Student: What are we starting from?

The target is UPF0235 protein ENN21_09055, from unclassified Spirochaetota: MLPVYRCRPMNNMIMVDIIVSPKSSRQGVRLDDSGRIKVYLNSPPVDGKANEECLKLLSKTLGVAKTMISIERGASGRKKTLKIFGISREELAERIGKADLKK

The binder is a nanobody, with residues numbered sequentially: QVQLVESGGGLVQAGGSLRLSCAASGIVFIVYSMAWYRQDPGKQRALVARITNGGRTTYDDSVKGRFTISRDNAKNTVHLQMNSLKPEDTAVYYCNAESLLVEKTYWGQGTQVTVSS

Modelled complex:
């Protein structure tokens, strides 16, 4: 019964680095001047609350279920590496680009 | 599918100017850094100028003050204004697009610039 499992090389799993900016008056997902993803959160930088807000915001922005996004590294820091299923890098770029333009 | 198409090359006398253009299609342009490289026969391509997503520019020392890179995100184009041209600027110039977010790099086919003395 092992299903198969595991990310069959799936084709739709990606690892993405982000920088989180907590305690912001504006919540949003943007690109910085170097093309890195920056996520602005209202929550203070205490573990748990900011991370939950971050995942919820990214789920909405990227159009994937929150359970498809996990923090692989950096759970307690501003620099985070995320594992995301169900979206390609090209699709992610489209969604992030659209979100950035609406600002 | 992805295309970078250069134009604006040609023959010009020393001291003259040319404006190179590169039109990009098939990419989400705003997530890419854009650059111009040059290639001399038998050598690897060398960076001439780069402009990031946010508009920060970097130039090779030999072209500072003479060349200006710019981008138009509404038209998906990048330009290289080449002033005070010298015979040593003669080369094939290539448009380049690179994104760490998408993890892709693309090149155009190149455009010849020839500067006669």
């Amino acid at each position: 019964m092992l299903p198969v499992y595991r990310c069959r090389p799936m084709n739709n799993m990606i690892m993405v680095d982000i920088i989180v900016s907590p305690k912001s008056s504006r919540q949003g997902v943007r690109l910085d001047d170097s093309g890195r993803i920056k996520v602005y959160l209202n929550s203070p930088p205490v573990d748990g609350k900011a991370n939950e807000e971050c995942l919820k915001l990214l789920s909405k922005t990227l159009g994937v279920a929150k359970t498809m996004i996990s923090i692989e590294r950096g759970a307690s820091g501003r620099k985070k590496t995320l594992k995301i299923f169900g979206i390609s890098r090209e699709e992610l770029a489209e969604r992030i680009g659209k979100a950035d333009l609406k600002k | 599918q992805v295309q970078l198409v250069e134009s604006g090359g040609g023959l010009v006398q020393a001291g003259g100017s040319l404006r190179l253009s590169c039109a990009a299609s098939g990419i989400v342009f705003i997530v890419y850094s854009m650059a111009w490289y040059r290639q001399d026969p038998g050598k690897q391509r060398a960076l001439v100028a780069r402009i990031t997503n946010g508009g920060r520019t970097t130039y090779d020392d030999s072209v500072k003050g003479r060349f200006t890179i710019s981008r138009d995100n509404a038209k998906n184009t990048v330009h290289l204004q080449m002033n005070s041209l010298k015979p040593e600027d003669t080369a094939v110039y290539y448009c380049n697009a690179e994104s760490l977010l998408v993890e892709k790099t693309y090149w155009g086919q190149g455009t010849q610039v020839t500067v006669s003395s």

Tutor: The structures and outcomes we discuss all come from computational predictions of the interface, not from measurements. In CDR1, Val28, Ile30 and Val31 rest on a target helix at Ala93, Glu94 and Gly97. CDR2 meets the target's Asp33 to Gly35 stretch, where binder Arg56 forms a salt bridge with Asp33. In CDR3, Leu101 nestles against target Ile37, Leu92 and Ala93, Val102 touches target Glu90, and Glu103 pairs with target Arg89. This is the parent sequence, and replacements carry forward only when a variant improves on its parent.

Student: How does V31W with N53T look for binding?

Tutor: Poor; predicted binding deteriorates sharply. No reliable pose emerges. Tryptophan may be too bulky where valine met target Ala93, but the effects of the two replacements cannot be separated.

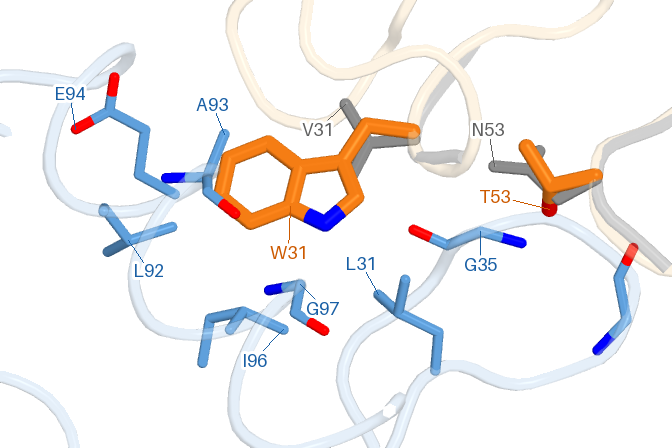
V31W and N53T overlaid on the parent's pose, with old side chains gray, new ones orange, and target residues including Gly35 and Ala93 blue. In every panel, a dashed line is a polar contact in that particular model; the text follows the consensus of the predictions, so the two can differ.

Student: Claim: the G54Y, R56Y, E103W variant binds better than the parent sequence. Agree or disagree?

Tutor: Disagree; it is predicted to bind worse. Binder Tyr54 reaches target Leu31, Asp32 and Asp100, but the other aromatics give up the salt bridges to target Asp33 and Arg89. The added contact may not repay the lost charge pairing.

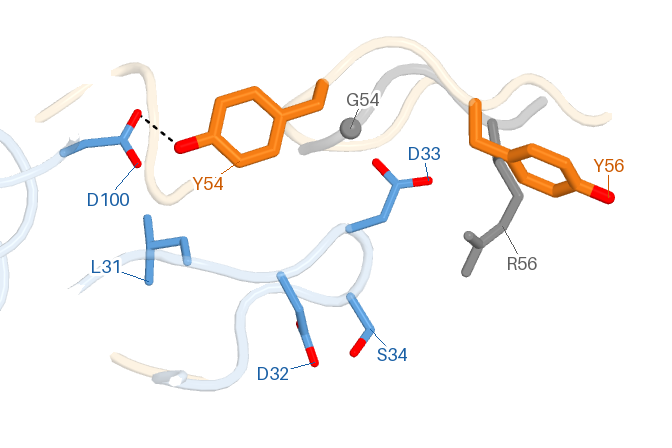
G54Y and R56Y beside target Leu31, Asp33 and Asp100.

Student: Is the G54N, L101T, E103T variant an improvement?

Tutor: No, it is a large predicted step backward, with no dependable pose. Threonine offers neither leucine's hydrophobic reach nor glutamate's charge, which plausibly loosens CDR3's hold.

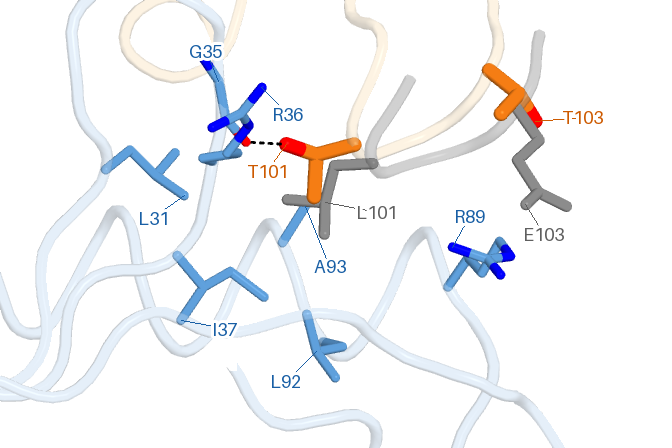
L101T and E103T near target Ile37, Arg89 and Leu92.

Student: Describe the change in predicted affinity from I30L and E103Y.

Tutor: Predicted affinity falls. Binder Leu30 adds contact with the target's Leu101, but Tyr103 lies against target Arg89 without a salt bridge. CDR2 also loses hydrogen bonds to target Asp33 and Ser34, so the cost may be shared.

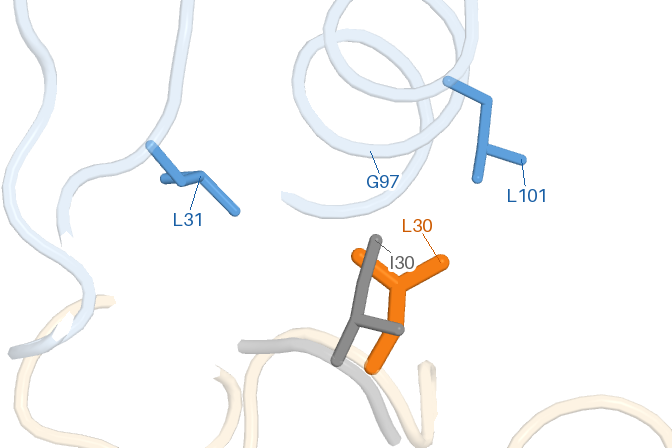
I30L beside target Leu31, Gly97 and Leu101.

Student: How do G54H and V102E look?

Tutor: Unremarkable, with predicted binding about unchanged. Glycine offered only a backbone bond to target Asp33, whereas histidine hydrogen-bonds to target Leu31, Asp33 and Asp100. However, binder Thr52 and Arg56 lose hydrogen bonds, and position 102 shifts from target Glu90 to Ala93. Gains and losses seem to cancel.

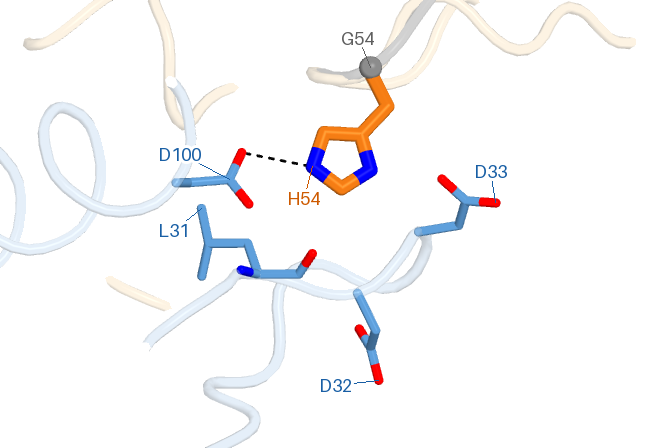
G54H near target Leu31, Asp33 and Asp100, with the parent overlaid on the variant's pose.

Student: Claim: N53S with R56F makes a better binder. Agree or disagree?

Tutor: Disagree; modelled binding is weaker. Binder Ser53 only grazes target Asp32 and Gly35, and Phe56 finds no lasting partner. Losing arginine's bonds to target Asp33 and Ser34 is a likely cost.

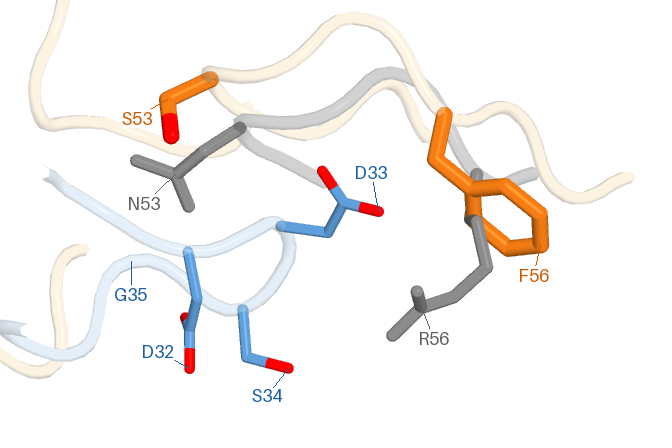
N53S and R56F beside target Asp32 through Gly35.

Student: Does L100V with Y106F improve on the parent sequence?

Tutor: Yes, it is a predicted improvement, and both replacements carry forward. Binder Leu100 hardly reached target Arg89, whereas valine settles against target Gly35, perhaps because a shorter side chain fits closer to that strand. Binder position 106 makes no sustained contact before or after, so any contribution from it is unexplained.

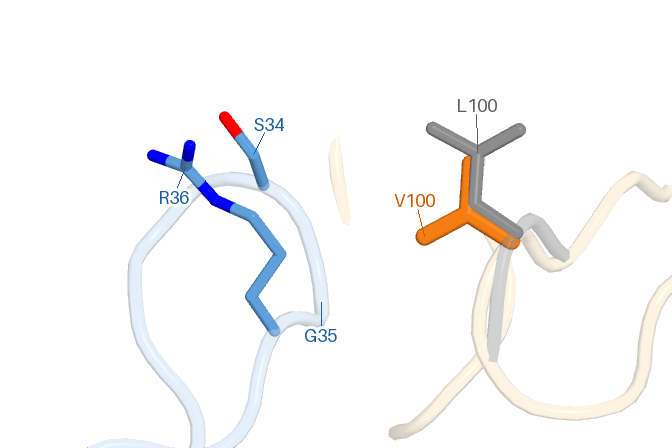
L100V beside target Ser34, Gly35 and Arg36.

Student: What happens to predicted affinity with I30R and G54S?

Tutor: It rises, and this becomes the parent sequence. Binder Arg30 keeps isoleucine's contacts with target Gly97 and Leu101, while adding a hydrogen bond to the Gly97 backbone and a salt bridge to target Asp100. Its long stem can pack while its tip pairs with the acid. Binder Ser54 also hydrogen-bonds to target Asp33, so either replacement may help.

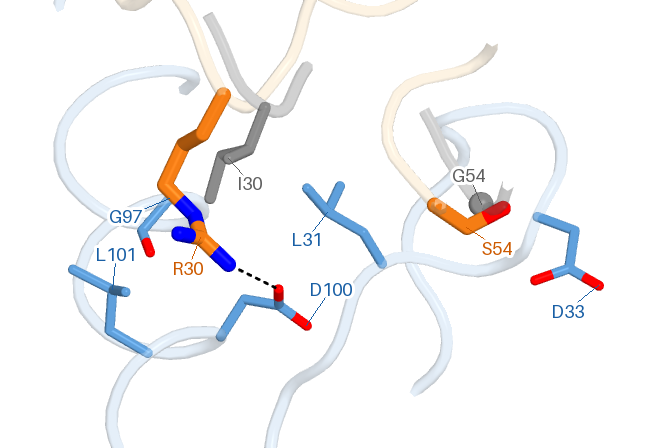
I30R and G54S with target Asp33, Gly97, Asp100 and Leu101.

Student: How do R30L and E103Y look for binding?

Tutor: Poor; computed binding deteriorates greatly. Both new side chains still touch the target, but the salt bridges to target Asp100 and Arg89 disappear, as does one between binder Lys104 and target Glu90. Packing alone seems an inadequate substitute.

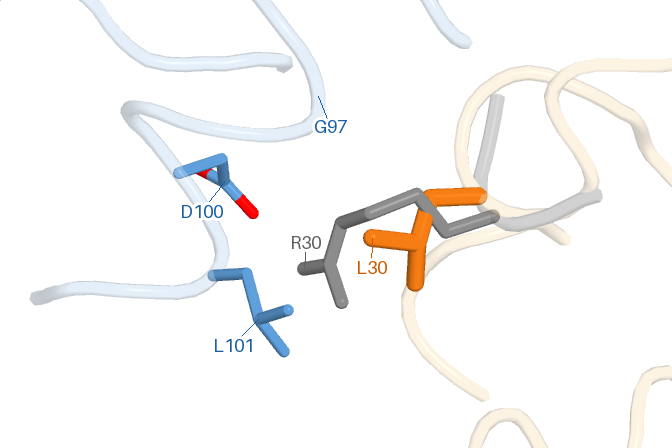
R30L beside target Gly97, Asp100 and Leu101.

Student: Claim: the R56Y, V102Q variant beats the parent sequence. Agree or disagree?

Tutor: Disagree; it is expected to bind worse. Binder Tyr56 loses arginine's hold on target Asp33, and Gln102 meets target Ala93 instead of Glu90. Binder Val100 also leaves target Gly35 and Arg36, suggesting that CDR3 shifts.

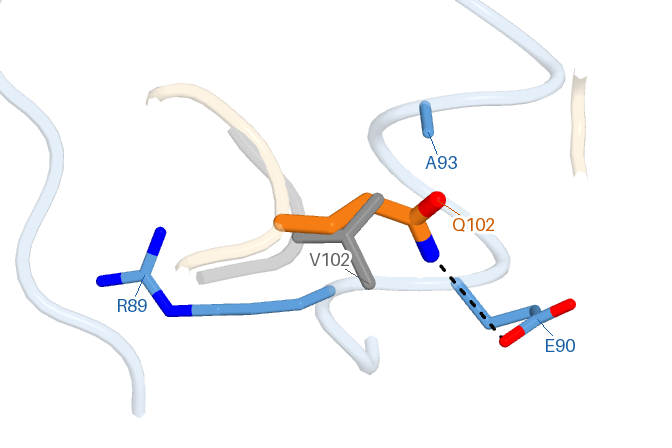
V102Q near target Arg89, Glu90 and Ala93.

Student: Is R30I with V100L an improvement?

Tutor: No, the prediction is a large step backward. Isoleucine cannot make arginine's polar bonds to target Gly97 and Asp100, and leucine merely brushes target Ser34 where valine lay against Gly35 and Arg36. Binder Ser54 and Phe106 remain, so Arg30, Val100 or both appear important.

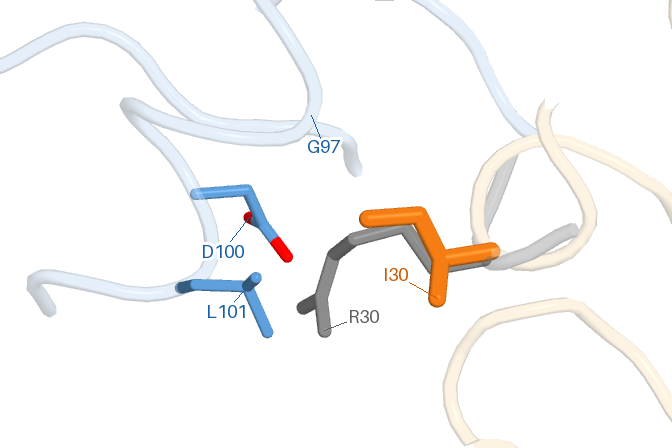
R30I beside target Gly97, Asp100 and Leu101.

Student: Describe the effect of V28T, S54R and E98Y on predicted affinity.

Tutor: Predicted affinity rises, and all three enter the parent sequence. Where serine reached only target Asp33, binder Arg54 also lies against target Leu31, hydrogen-bonds to its backbone and forms a salt bridge with target Asp100. Binder Thr28 keeps target Glu94 but loses Ala93, and position 98 has no stable contact either way. The arginine is the most visible explanation, though it is not isolated.

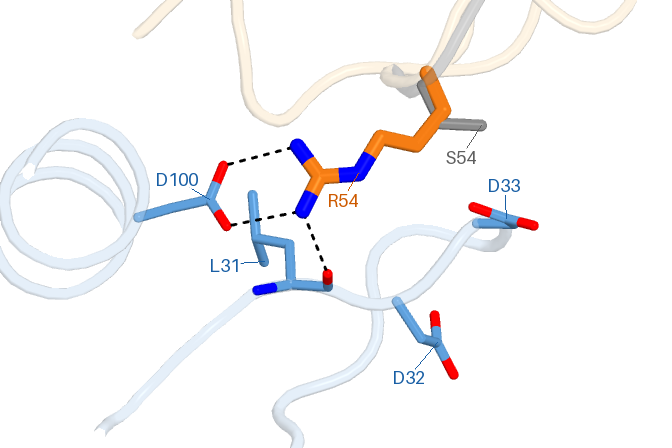
S54R with target Leu31, Asp32, Asp33 and Asp100.

Student: How does T52I with L101F look?

Tutor: Poor; predicted binding drops steeply. Binder Ile52 gains contact with target Asp33, and Phe101 keeps leucine's partners while adding target Leu31. Yet binder Asn53, Val100 and Val102 each lose an interaction, so the added bulk may displace its neighbours.

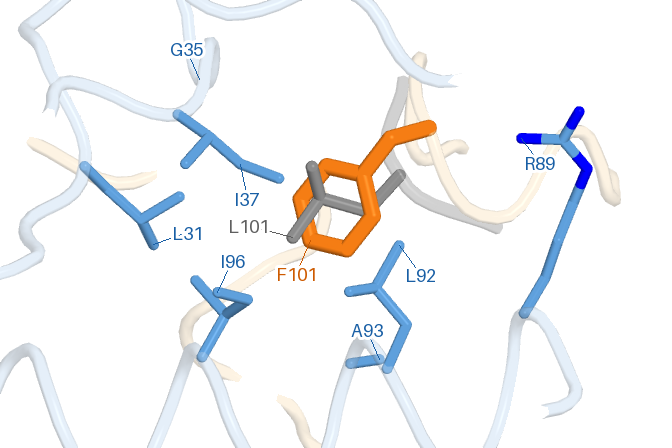
L101F among target Leu31, Ile37, Leu92 and Ile96.

Student: Claim: R30I, N53S and R54G together bind better. Agree or disagree?

Tutor: Disagree; the variant is predicted to bind worse. Removing the arginines removes their salt bridges to target Asp100. Serine also drops asparagine's hydrogen bonds to the target backbone at Asp32 and Gly35, perhaps because it is too short.

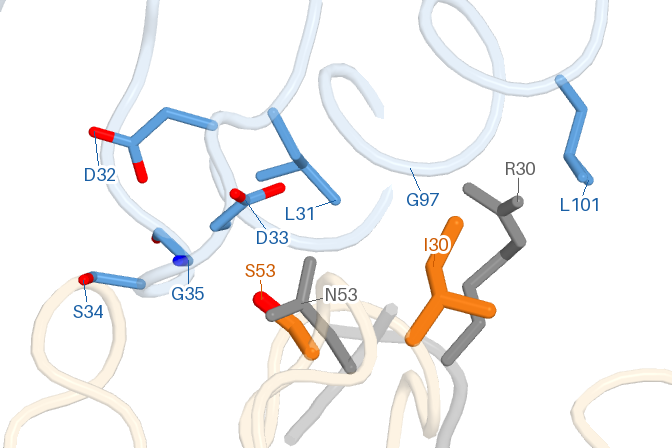
R30I and N53S near target Asp32, Gly35, Gly97 and Leu101.

Student: Is the R30K, L101D variant an improvement?

Tutor: No, it is a major predicted setback, with no trustworthy pose. Lysine preserves the positive charge, so suspicion falls mainly on aspartate, which would bury a charge among target Ile37, Leu92 and Ile96.

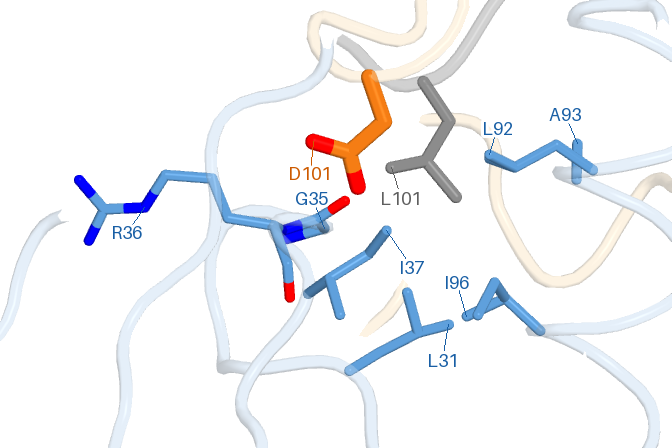
L101D overlaid on the parent's pose, among target Ile37, Leu92 and Ile96.

Student: How does predicted affinity change with R54L and E103N?

Tutor: It holds about steady, so the parent sequence stays. Binder Leu54 touches target Asp32 and Asp33, and Asn103 still meets target Arg89, but neither keeps its predecessor's salt bridge. A new hydrogen bond from binder Thr52 to target Asp33 may compensate. Those bridges appear dispensable in this combination.

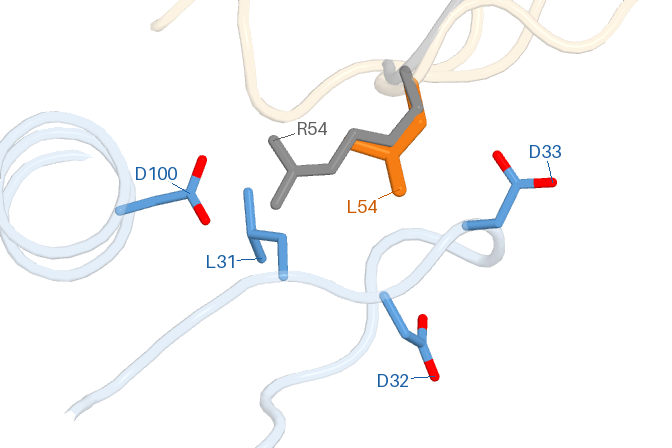
R54L beside target Leu31, Asp32, Asp33 and Asp100.

Student: How do N53D and L101R look for binding?

Tutor: Poor; modelled binding deteriorates severely, and the binder's placement is uncertain. Arginine would bring bulk and charge into leucine's hydrophobic site, while aspartate lacks asparagine's side-chain donor for the target backbone. Either could be responsible.

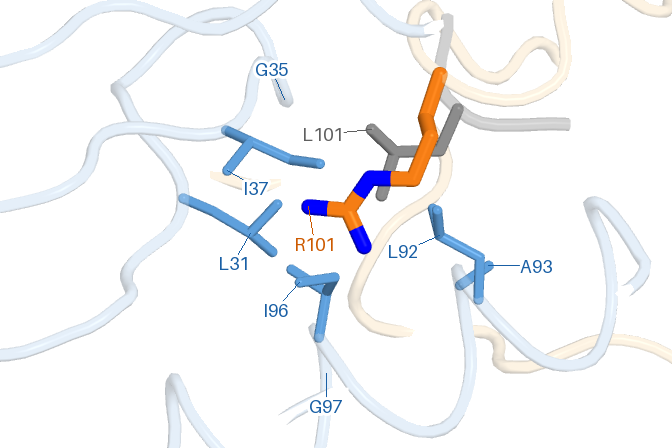
L101R overlaid on the parent's pose, near target Ile37, Leu92 and Ile96.

Student: Claim: R54L with V102Y outdoes the parent sequence. Agree or disagree?

Tutor: Disagree; it is predicted to bind far worse. Binder Leu54 again gives up target Asp100, Tyr102 spreads from target Glu90 onto Ala93, and Val100 loses target Arg36. Since R54L was tolerated alongside E103N, the bulky tyrosine is the likelier cause.

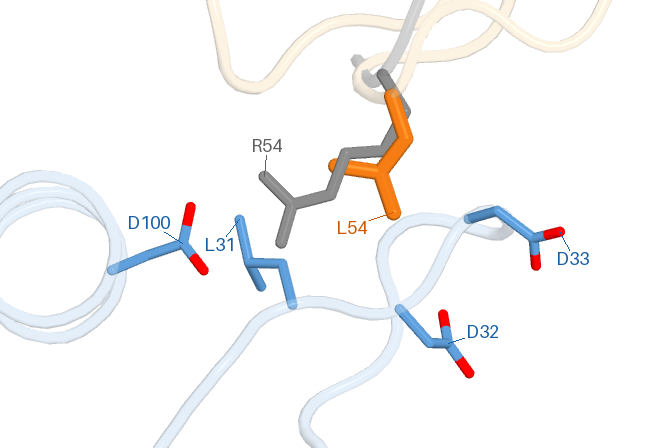
R54L with target Leu31, Asp32, Asp33 and Asp100.

Student: Is R54G with L101F an improvement?

Tutor: No, it is a large computed step backward. Glycine loses the bridge to target Asp100, and phenylalanine reaches target Val16 but leaves Ile96. Binder Arg30 loses its hydrogen bond to target Gly97, and Val100 loses target Arg36, again suggesting that the ring disturbs the fit.

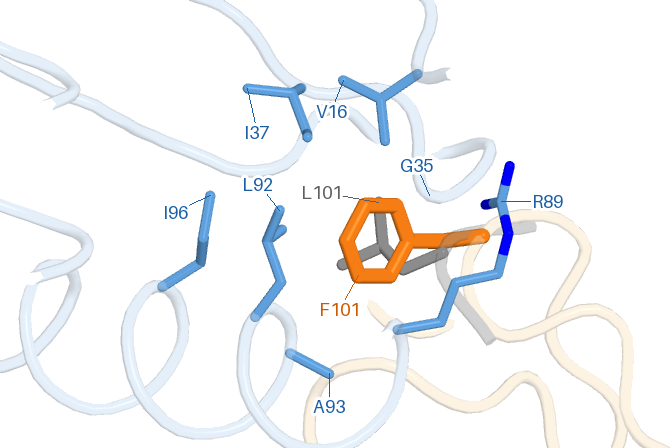
L101F among target Val16, Ile37, Leu92 and Ile96.

Student: Which design comes out best overall?

Tutor: The one carrying V28T, I30R, G54R, E98Y, L100V and Y106F relative to the start. It is predicted to bind far better than the starting design, with a confidently modelled interface.

Its sequence is: QVQLVESGGGLVQAGGSLRLSCAASGITFRVYSMAWYRQDPGKQRALVARITNRGRTTYDDSVKGRFTISRDNAKNTVHLQMNSLKPEDTAVYYCNAYSVLVEKTFWGQGTQVTVSS

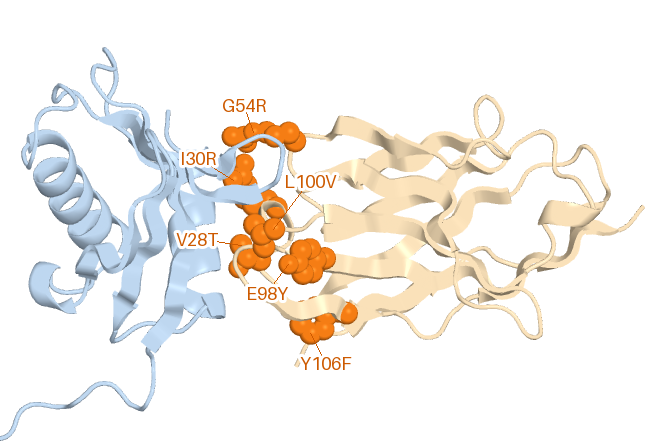
The whole final complex, with the target pale blue, the binder pale orange and side chains that differ from the start as orange spheres.

Student: So what does this target want from a binder?

Tutor: The predictions favor a snug hydrophobic anchor surrounded by polar partners. The anchor is binder Leu101, against target Ile37, Leu92, Ala93 and Ile96. Compact valines flank it, with binder Val100 on target Gly35 and Arg36, and Val102 on target Glu90.

Around that, they favor arginine at binder positions 30 and 56, facing target Asp100 and Asp33 respectively, and asparagine at 53 to bond with the target backbone. Binder Arg54 and Glu103 supply further charge pairs, although one combined replacement of them is tolerated.

They disfavor polar, charged or aromatic residues at binder 101, aromatics at 56, 102 or 103, and trading Arg30 for a purely hydrophobic side chain. These preferences are inferred from replacements made in combination. Across them, added contact often fails to help when the interactions around it are lost.